Student: The target is a DUF4143 domain-containing protein from Parachlamydia acanthamoebae, possibly just one domain of it.

Its sequence is: MHTFNLSLNFGKLLENQVYLDLRRQKKEIFYYSTSEGYEIDFITKVREGQFEMIQVVWDKSDPLTFEREERALISAEKELGIKGRMIDYETYLKSFQTF

The starting design, a 94-residue minibinder, is: HIPLRPEDEAALAGVVRELRERFRAEVVAERVPGGFRALVHGPSPRSEDEENPDMITLHLEAKNINFLKAMYITIYRTLAEQPGKLLDNAELIQ

Folding the sequences together gives this model.
Amino acid sequence: MHTFNLSLNFGKLLENQVYLDLRRQKKEIFYYSTSEGYEIDFITKVREGQFEMIQVVWDKSDPLTFEREERALISAEKELGIKGRMIDYETYLKSFQTF
Amino acid sequence: HIPLRPEDEAALAGVVRELRERFRAEVVAERVPGGFRALVHGPSPRSEDEENPDMITLHLEAKNINFLKAMYITIYRTLAEQPGKLLDNAELIQ
């Protein structure tokens, strides 16, 4: 057993967990970047003809992080006309409490 | 030093209990300036021997109580499913 002093990027770890959970739900997953250069983490098909955007952010109470992710969703909604939502650590905990 | 509020004390105890019961972990947690610190020592999710599991030890610091829980669960699931992702997304602190 070894202990290291590591700074984990929980945002990327959470993003990867959301990806795997979407795959387990057999969701089709798409990548998107807006014309303004914002990246959308996931676009999934909810049902035939209905899509949603998902941005993963570890801690949305950080105002700079929240504002950046909110702008990305607003930009993409304007281009695509579909709804978006954020998944943060609290949303994730609620969604997977029965782990 | 600022004492824990009663609601924070109950919430911390709940998280500690959940980690102990659901993950069979030994947990020591305390309030620190800016948040909470925890030492969590429990079975690796990759261990196949329930009686003599491989153990992992995590030193966690978080700004709030639910952060600690989320950090542990995220690490635990990453180790279970894609252990290489921890190294790919880690930065060594000197």

What is the site like?

Tutor: It includes the target's N-terminal strand, H2 to L8, and a mostly helical surface where hydrophobic residues such as L13, L14, W58, Y89, Y92 and F96 lie beside polar Q17, D21 and R24. All structures and outcomes here are computed predictions, not measurements.

Student: With the starting design as the baseline, what does N66G do in the binder's second helix?

Tutor: The model cannot place the starting binder reliably, so N66 has no assignable contacts. The mutant ranks about the same and is not kept. Its placement is still uncertain.

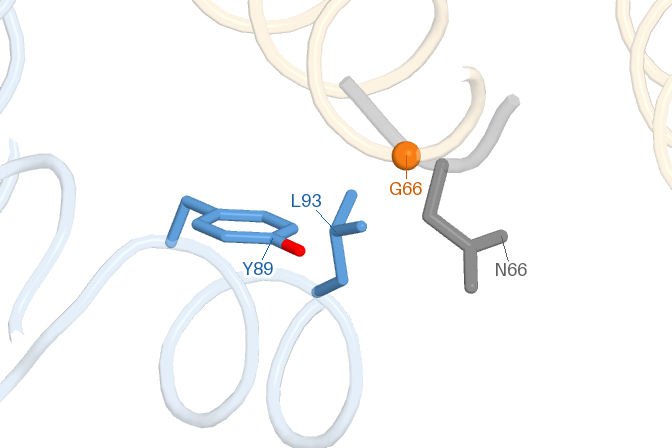
N66G near target Y89 and L93, with the old side chain gray, the new one orange and target residues blue. These views use one predicted model apiece and draw its polar contacts as dashes; the discussion ignores those that don't recur across predictions.

Student: What about R77M, in the same helix?

Tutor: R77's partners are likewise unknown. Predicted binding is essentially unchanged, so arginine stays. Trading its charge for a hydrophobic chain does not settle the pose.

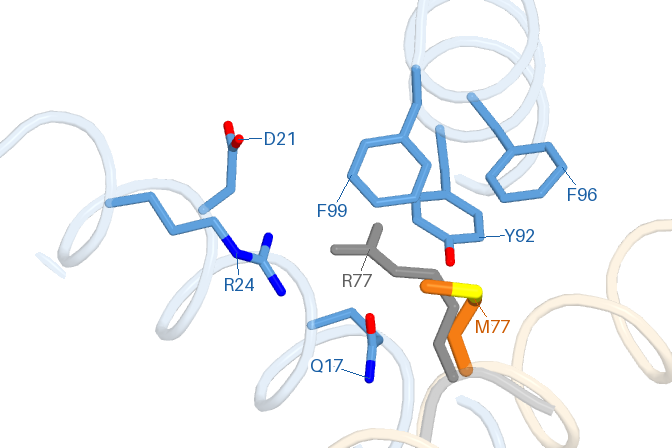
R77M with target Q17, D21, R24, Y92, F96 and F99.

Student: And E81D, a turn further along?

Tutor: E81 has no dependable contacts in the baseline. The mutant ranks level and is set aside. The shorter acid does hydrogen-bond to target Q17, touch L20 and form a salt bridge with R24, but these contacts bring no overall advantage.

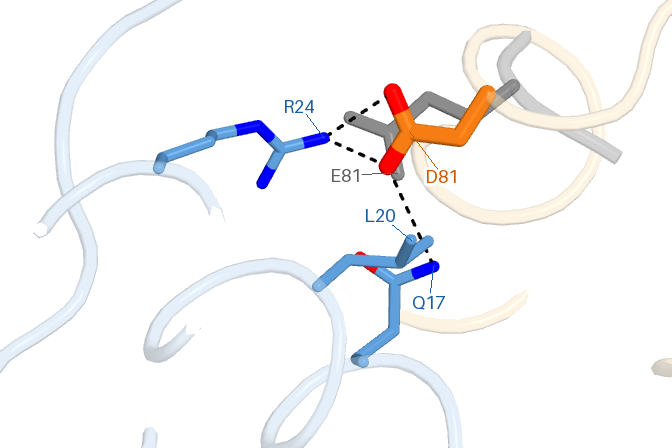
E81D with target Q17, L20 and R24.

Student: What if T74M and R77E come together in that helix?

Tutor: Neither old residue has defined partners. The pair is predicted to impair binding and is dropped. With the pose still uncertain, contacts cannot explain why, and neither edit can be singled out.

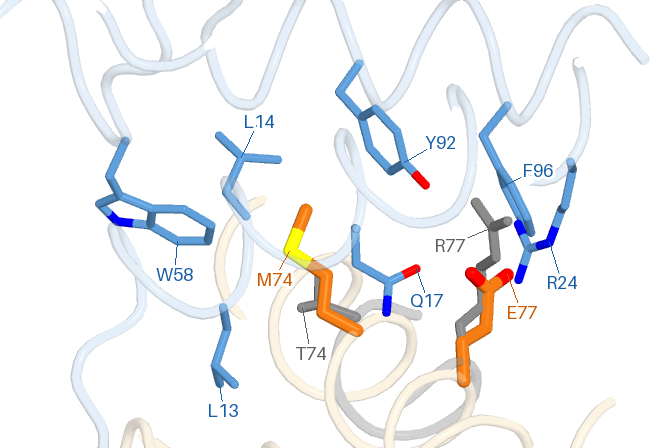
T74M and R77E with target L13, L14, Q17, R24, W58, Y92 and F96.

Student: How does T74I fare?

Tutor: It replaces that same small, polar threonine. This mutant ranks far better and becomes the baseline. The binder now has a defined pose, with I74 nestled among target L13, L14, W58 and Y92. Isoleucine keeps threonine's branching near the backbone but has no hydroxyl to bury, which probably suits this hydrophobic pocket.

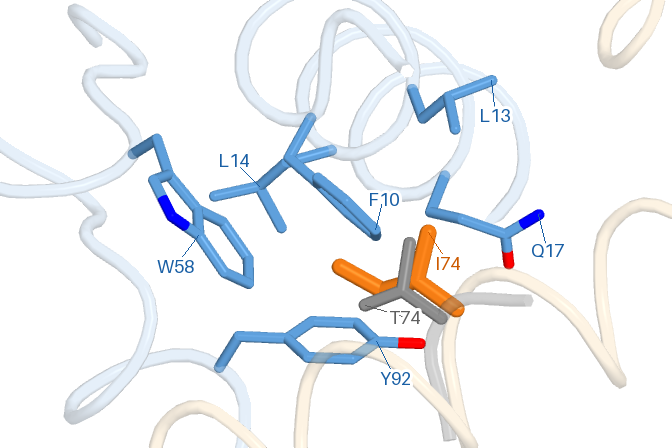
T74I with target F10, L13, L14, Q17, W58 and Y92.

Student: What does R22S do in the first helix?

Tutor: R22 rests against target F96. The edit is expected to make little difference and is not kept. Serine has no lasting contact, binder F23 also leaves F96, and binder K63 loses its links to target D59 and S61. These contacts appear dispensable.

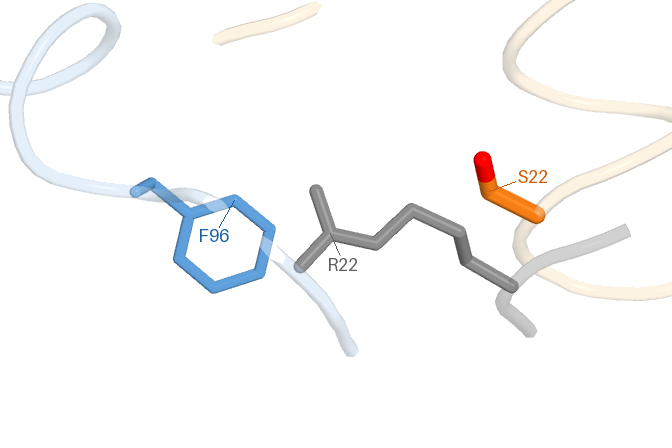
R22S with target F96.

Student: And R77G?

Tutor: In this baseline, R77 hydrogen-bonds to target Q17 and Y92, forms a salt bridge with D21 and lies against F96 and F99, though close to the like-charged R24. Glycine is expected to hurt, so arginine stays. G77 only grazes Q17 and F99. Binder A80 picks up F99, while the F23 and K63 contacts disappear again. Since R22S loses those harmlessly, the likelier causes are arginine's missing interactions and glycine's tendency to loosen helices.

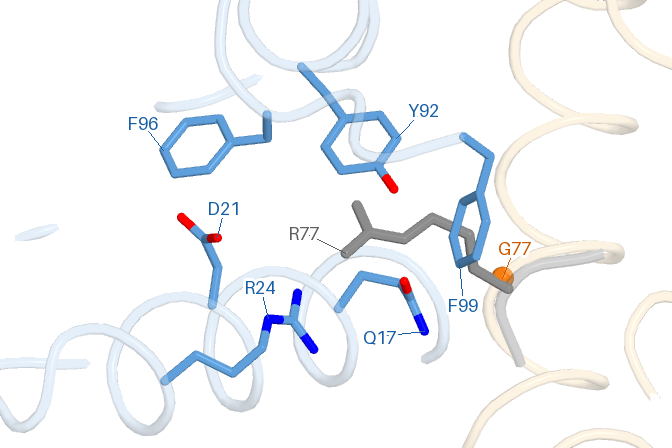
R77G with target Q17, D21, R24, Y92, F96 and F99.

Student: What about F23L with E81N?

Tutor: F23, in the first helix, touches target F96, while E81 hydrogen-bonds to Q17, touches L20 and pairs with R24. The mutant is less likely to bind, by the model, and is dropped. L23 has no steady partner, and N81 only brushes the old ones. The pose shifts: binder L58 gains target F4 and I74 gains Q17, while I73 loses Y92 and Q82 loses N16. The lost salt bridge may matter, but the edits cannot be separated.

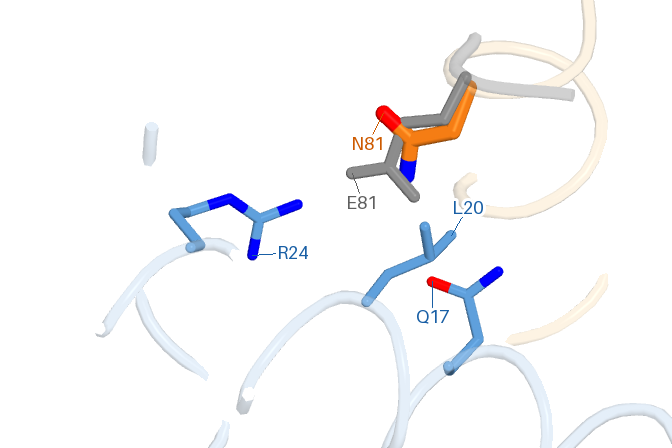
E81N with target Q17, L20 and R24.

Student: What happens with A70R, in the second helix?

Tutor: A70 sits against target W58, Y89 and L93. The edit is predicted to impair binding greatly, and alanine stays. The binder can no longer be placed reliably, probably because a long, charged side chain does not fit where a methyl group meets a hydrophobic surface.

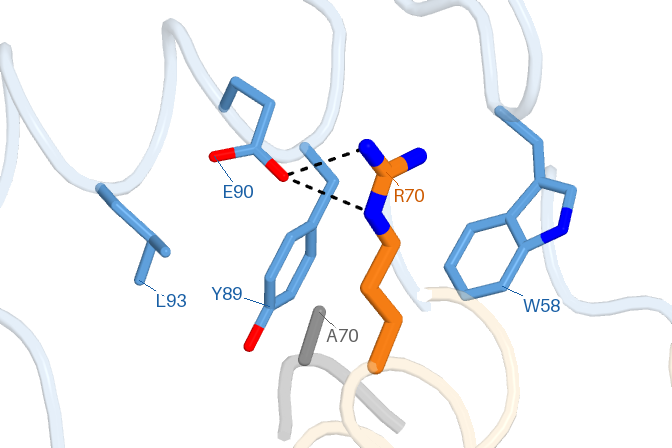
A70R with target W58, Y89, E90 and L93.

Student: And I73F, a turn away?

Tutor: I73 contacts target Y92 and F96. The ranking hardly moves, and the baseline holds. Phenylalanine meets L93, F96 and F99, while binder F23 loses F96. This looks like an even exchange of hydrophobic contacts.

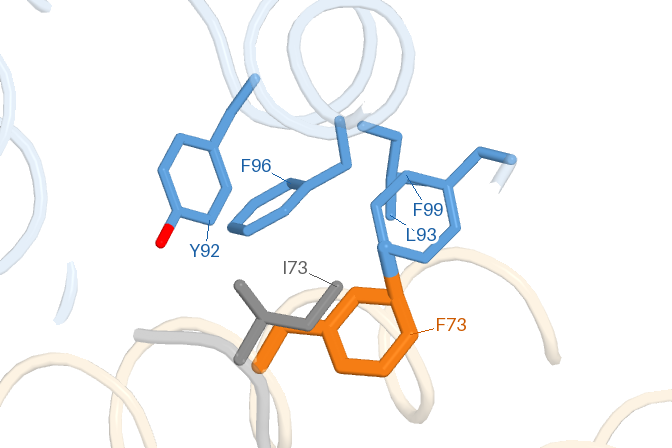
I73F with target Y92, L93, F96 and F99.

Student: How about E18Q, in the first helix?

Tutor: E18 only skims target Q97. The edit is neutral for predicted binding and is not carried forward. Glutamine skims the same residue, so the charge seems unimportant here. Elsewhere, binder I93 gains a contact with target L6.

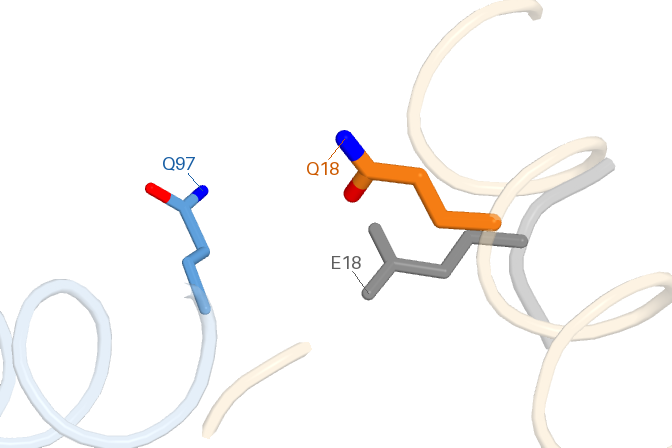
E18Q with target Q97.

Student: What do A11R and F67M do together?

Tutor: A11, in the first helix, has no regular target contact, whereas F67, in the second, lies against target W58, D59 and Y89. The mutant is predicted to bind far better, and both edits enter the baseline. R11 still has no steady partner, M67 keeps the same neighbors, and binder A70 loses W58. Flexible methionine may fit there more easily than a rigid ring, or arginine may help the binder's own fold. The contacts do not settle which edit deserves credit.

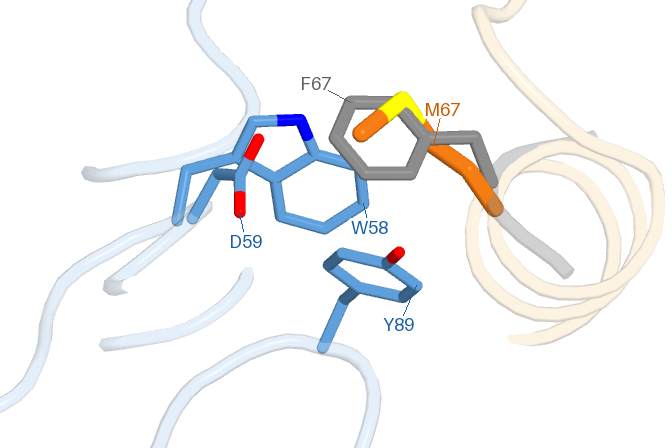
F67M with target W58, D59 and Y89.

Student: And I74M with L86M?

Tutor: I74 occupies the target's L13, L14, W58 and Y92 pocket, and L86, in the third helix, touches target L8 and L13. This pair ranks worse and is discarded. M74 reaches the same pocket residues, but M86 loses steady contact. As the pose shifts, binder R77 leans onto target Q17, while E81 loses L20, Q82 loses N16, and N89 loses its backbone hydrogen bond to N9. Both mutants containing M74 rank worse, which may reflect a preference for isoleucine's shape, but each carries another edit.

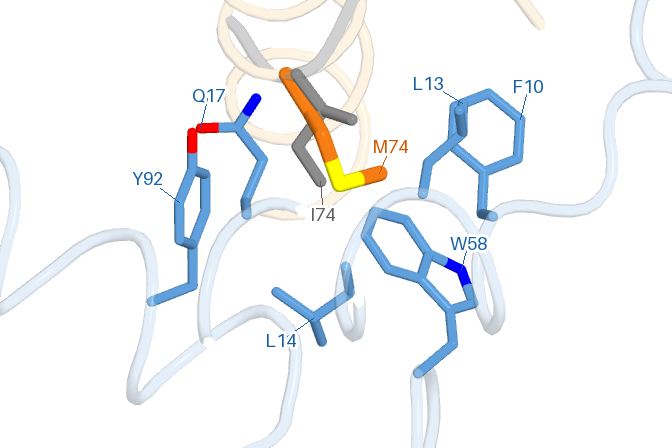
I74M with target F10, L13, L14, Q17, W58 and Y92.

Student: What does Y72F do?

Tutor: Although it is in the second helix, Y72 makes no lasting target contact. The mutant is about as likely to bind, by the model, and is not kept. F72 has no steady partner either, so the hydroxyl seems irrelevant to the interface. Binder R22 also loses target F96.

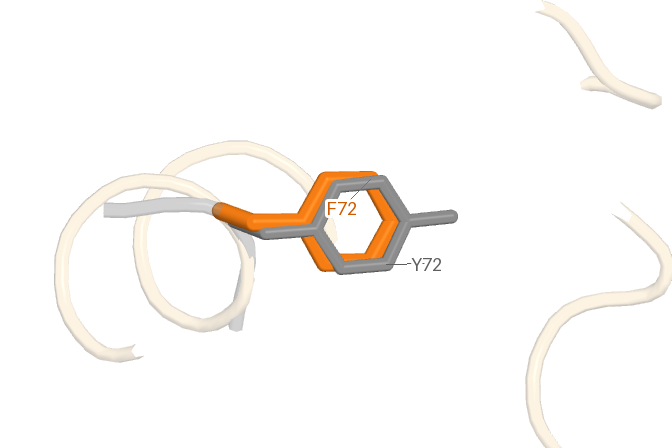
Y72F, with no target residue close enough to be drawn.

Student: What about A70R on the present baseline?

Tutor: A70 now touches target Y89 and L93. Arginine again ranks far worse and is rejected. This time it contacts W58, Y89 and E90, forming a salt bridge with E90, but the pose shifts. Binder H41 gains target M1, and M55 and T57 gain backbone bonds to H2, while R22 loses F96, K63 loses S61 and N64 loses Y89. The new contacts apparently cannot repay the cost of making room for arginine.

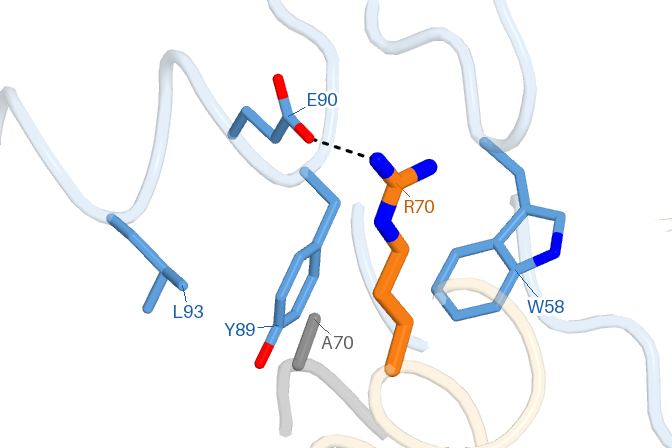
A70R with target W58, Y89, E90 and L93.

Student: And A70F?

Tutor: It replaces the same methyl group beside Y89 and L93. The edit is expected to hurt, so alanine remains. The ring reaches target L14, W58, Y89, Y92 and L93, but binder I74 trades W58 and Y92 for F10 and Q17, and binder K69 loses L93. Phenylalanine seems to compete for I74's pocket. Together with the arginine results, this suggests that bulk is unwelcome at position 70, and charged bulk more so.

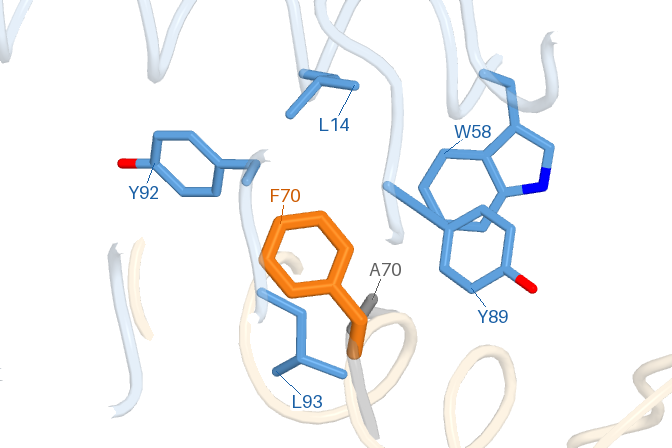
A70F with target L14, W58, Y89, Y92 and L93.

Student: What about I93T and Q94Y, at the binder's C-terminus?

Tutor: I93 touches target N5 and S7 and shares a backbone hydrogen bond with N5, while Q94 has no stable contact. Predicted binding stays much the same, and neither edit is kept. T93 retains only the backbone bond, Y94 meets target F4, and binder R77 loses F96. The gains and losses may cancel.

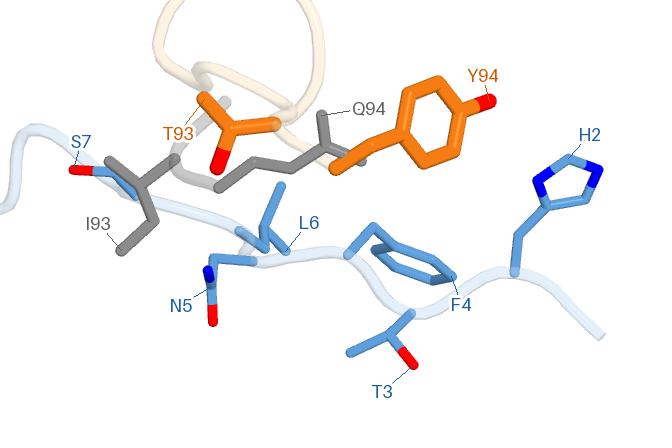
I93T and Q94Y with target H2 through S7.

Student: How does N64P fare, in the loop before the second helix?

Tutor: N64 hydrogen-bonds to target Y89. The edit is predicted to improve binding greatly, and it joins the baseline. Proline only brushes Y89. Elsewhere, binder V15 and E18 gain target F99 and D54 bonds to the backbone of H2, while R22 loses F96, K63 loses S61 and A70 loses L93. Proline's own contacts do not explain the gain, but it may stiffen the loop and help position the helix.

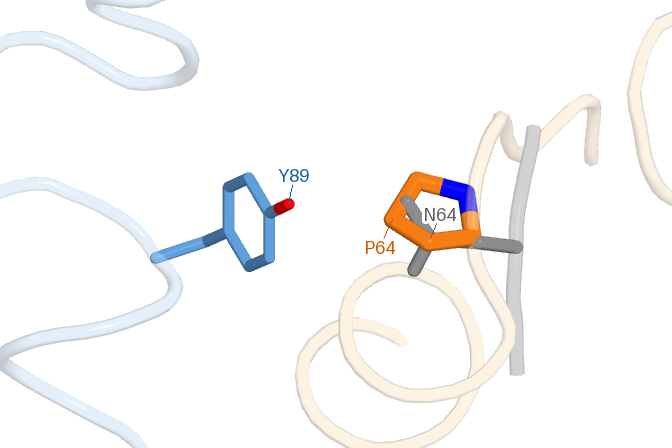
N64P with target Y89.

Student: Which design is best overall?

Tutor: The one carrying A11R, N64P, F67M and T74I. It ranks far better than the start, and its predicted interface is confident.

Its sequence is: HIPLRPEDEARLAGVVRELRERFRAEVVAERVPGGFRALVHGPSPRSEDEENPDMITLHLEAKPINMLKAMYIIIYRTLAEQPGKLLDNAELIQ

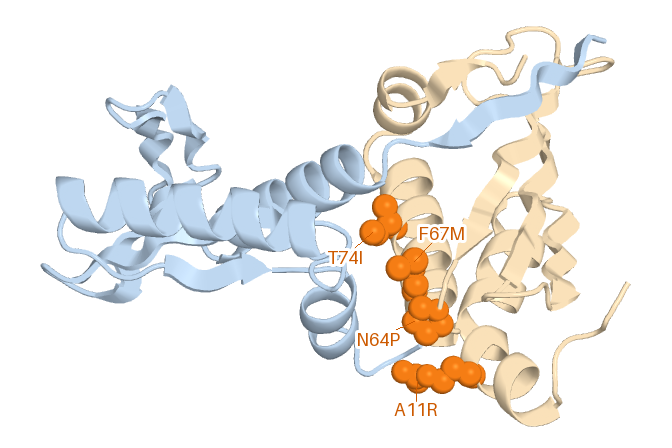
The final complex, with the target pale blue, the binder pale orange and side chains that differ from the start as orange spheres.

Student: So what does this target want from a binder?

Tutor: The predictions favor a helix with a closely fitted hydrophobic face. The clearest preference is isoleucine at binder position 74, among target F10, L13, L14, W58 and Y92. Around it, position 70 does best as a small alanine, 73 accepts isoleucine or phenylalanine, and M67 and M71 cover target W58, although M67's benefit is seen only alongside R11. Proline is favored at 64, just before the helix.

At the polar end, the predictions favor keeping arginine at 77, facing target Q17, D21 and Y92, and possibly an acid at 81, facing R24. Binder M55, T57 and H59, along with N89, E91 and I93, pair their backbones with the target's N-terminal stretch, though that arrangement is largely untested by these edits.

The changes to avoid, by the model, are bulky residues at 70 and glycine at 77, and less certainly methionine at 74 or 86 and the F23L and E81N pair. Extra contacts are not expected to help when they displace a neighbor that already fits.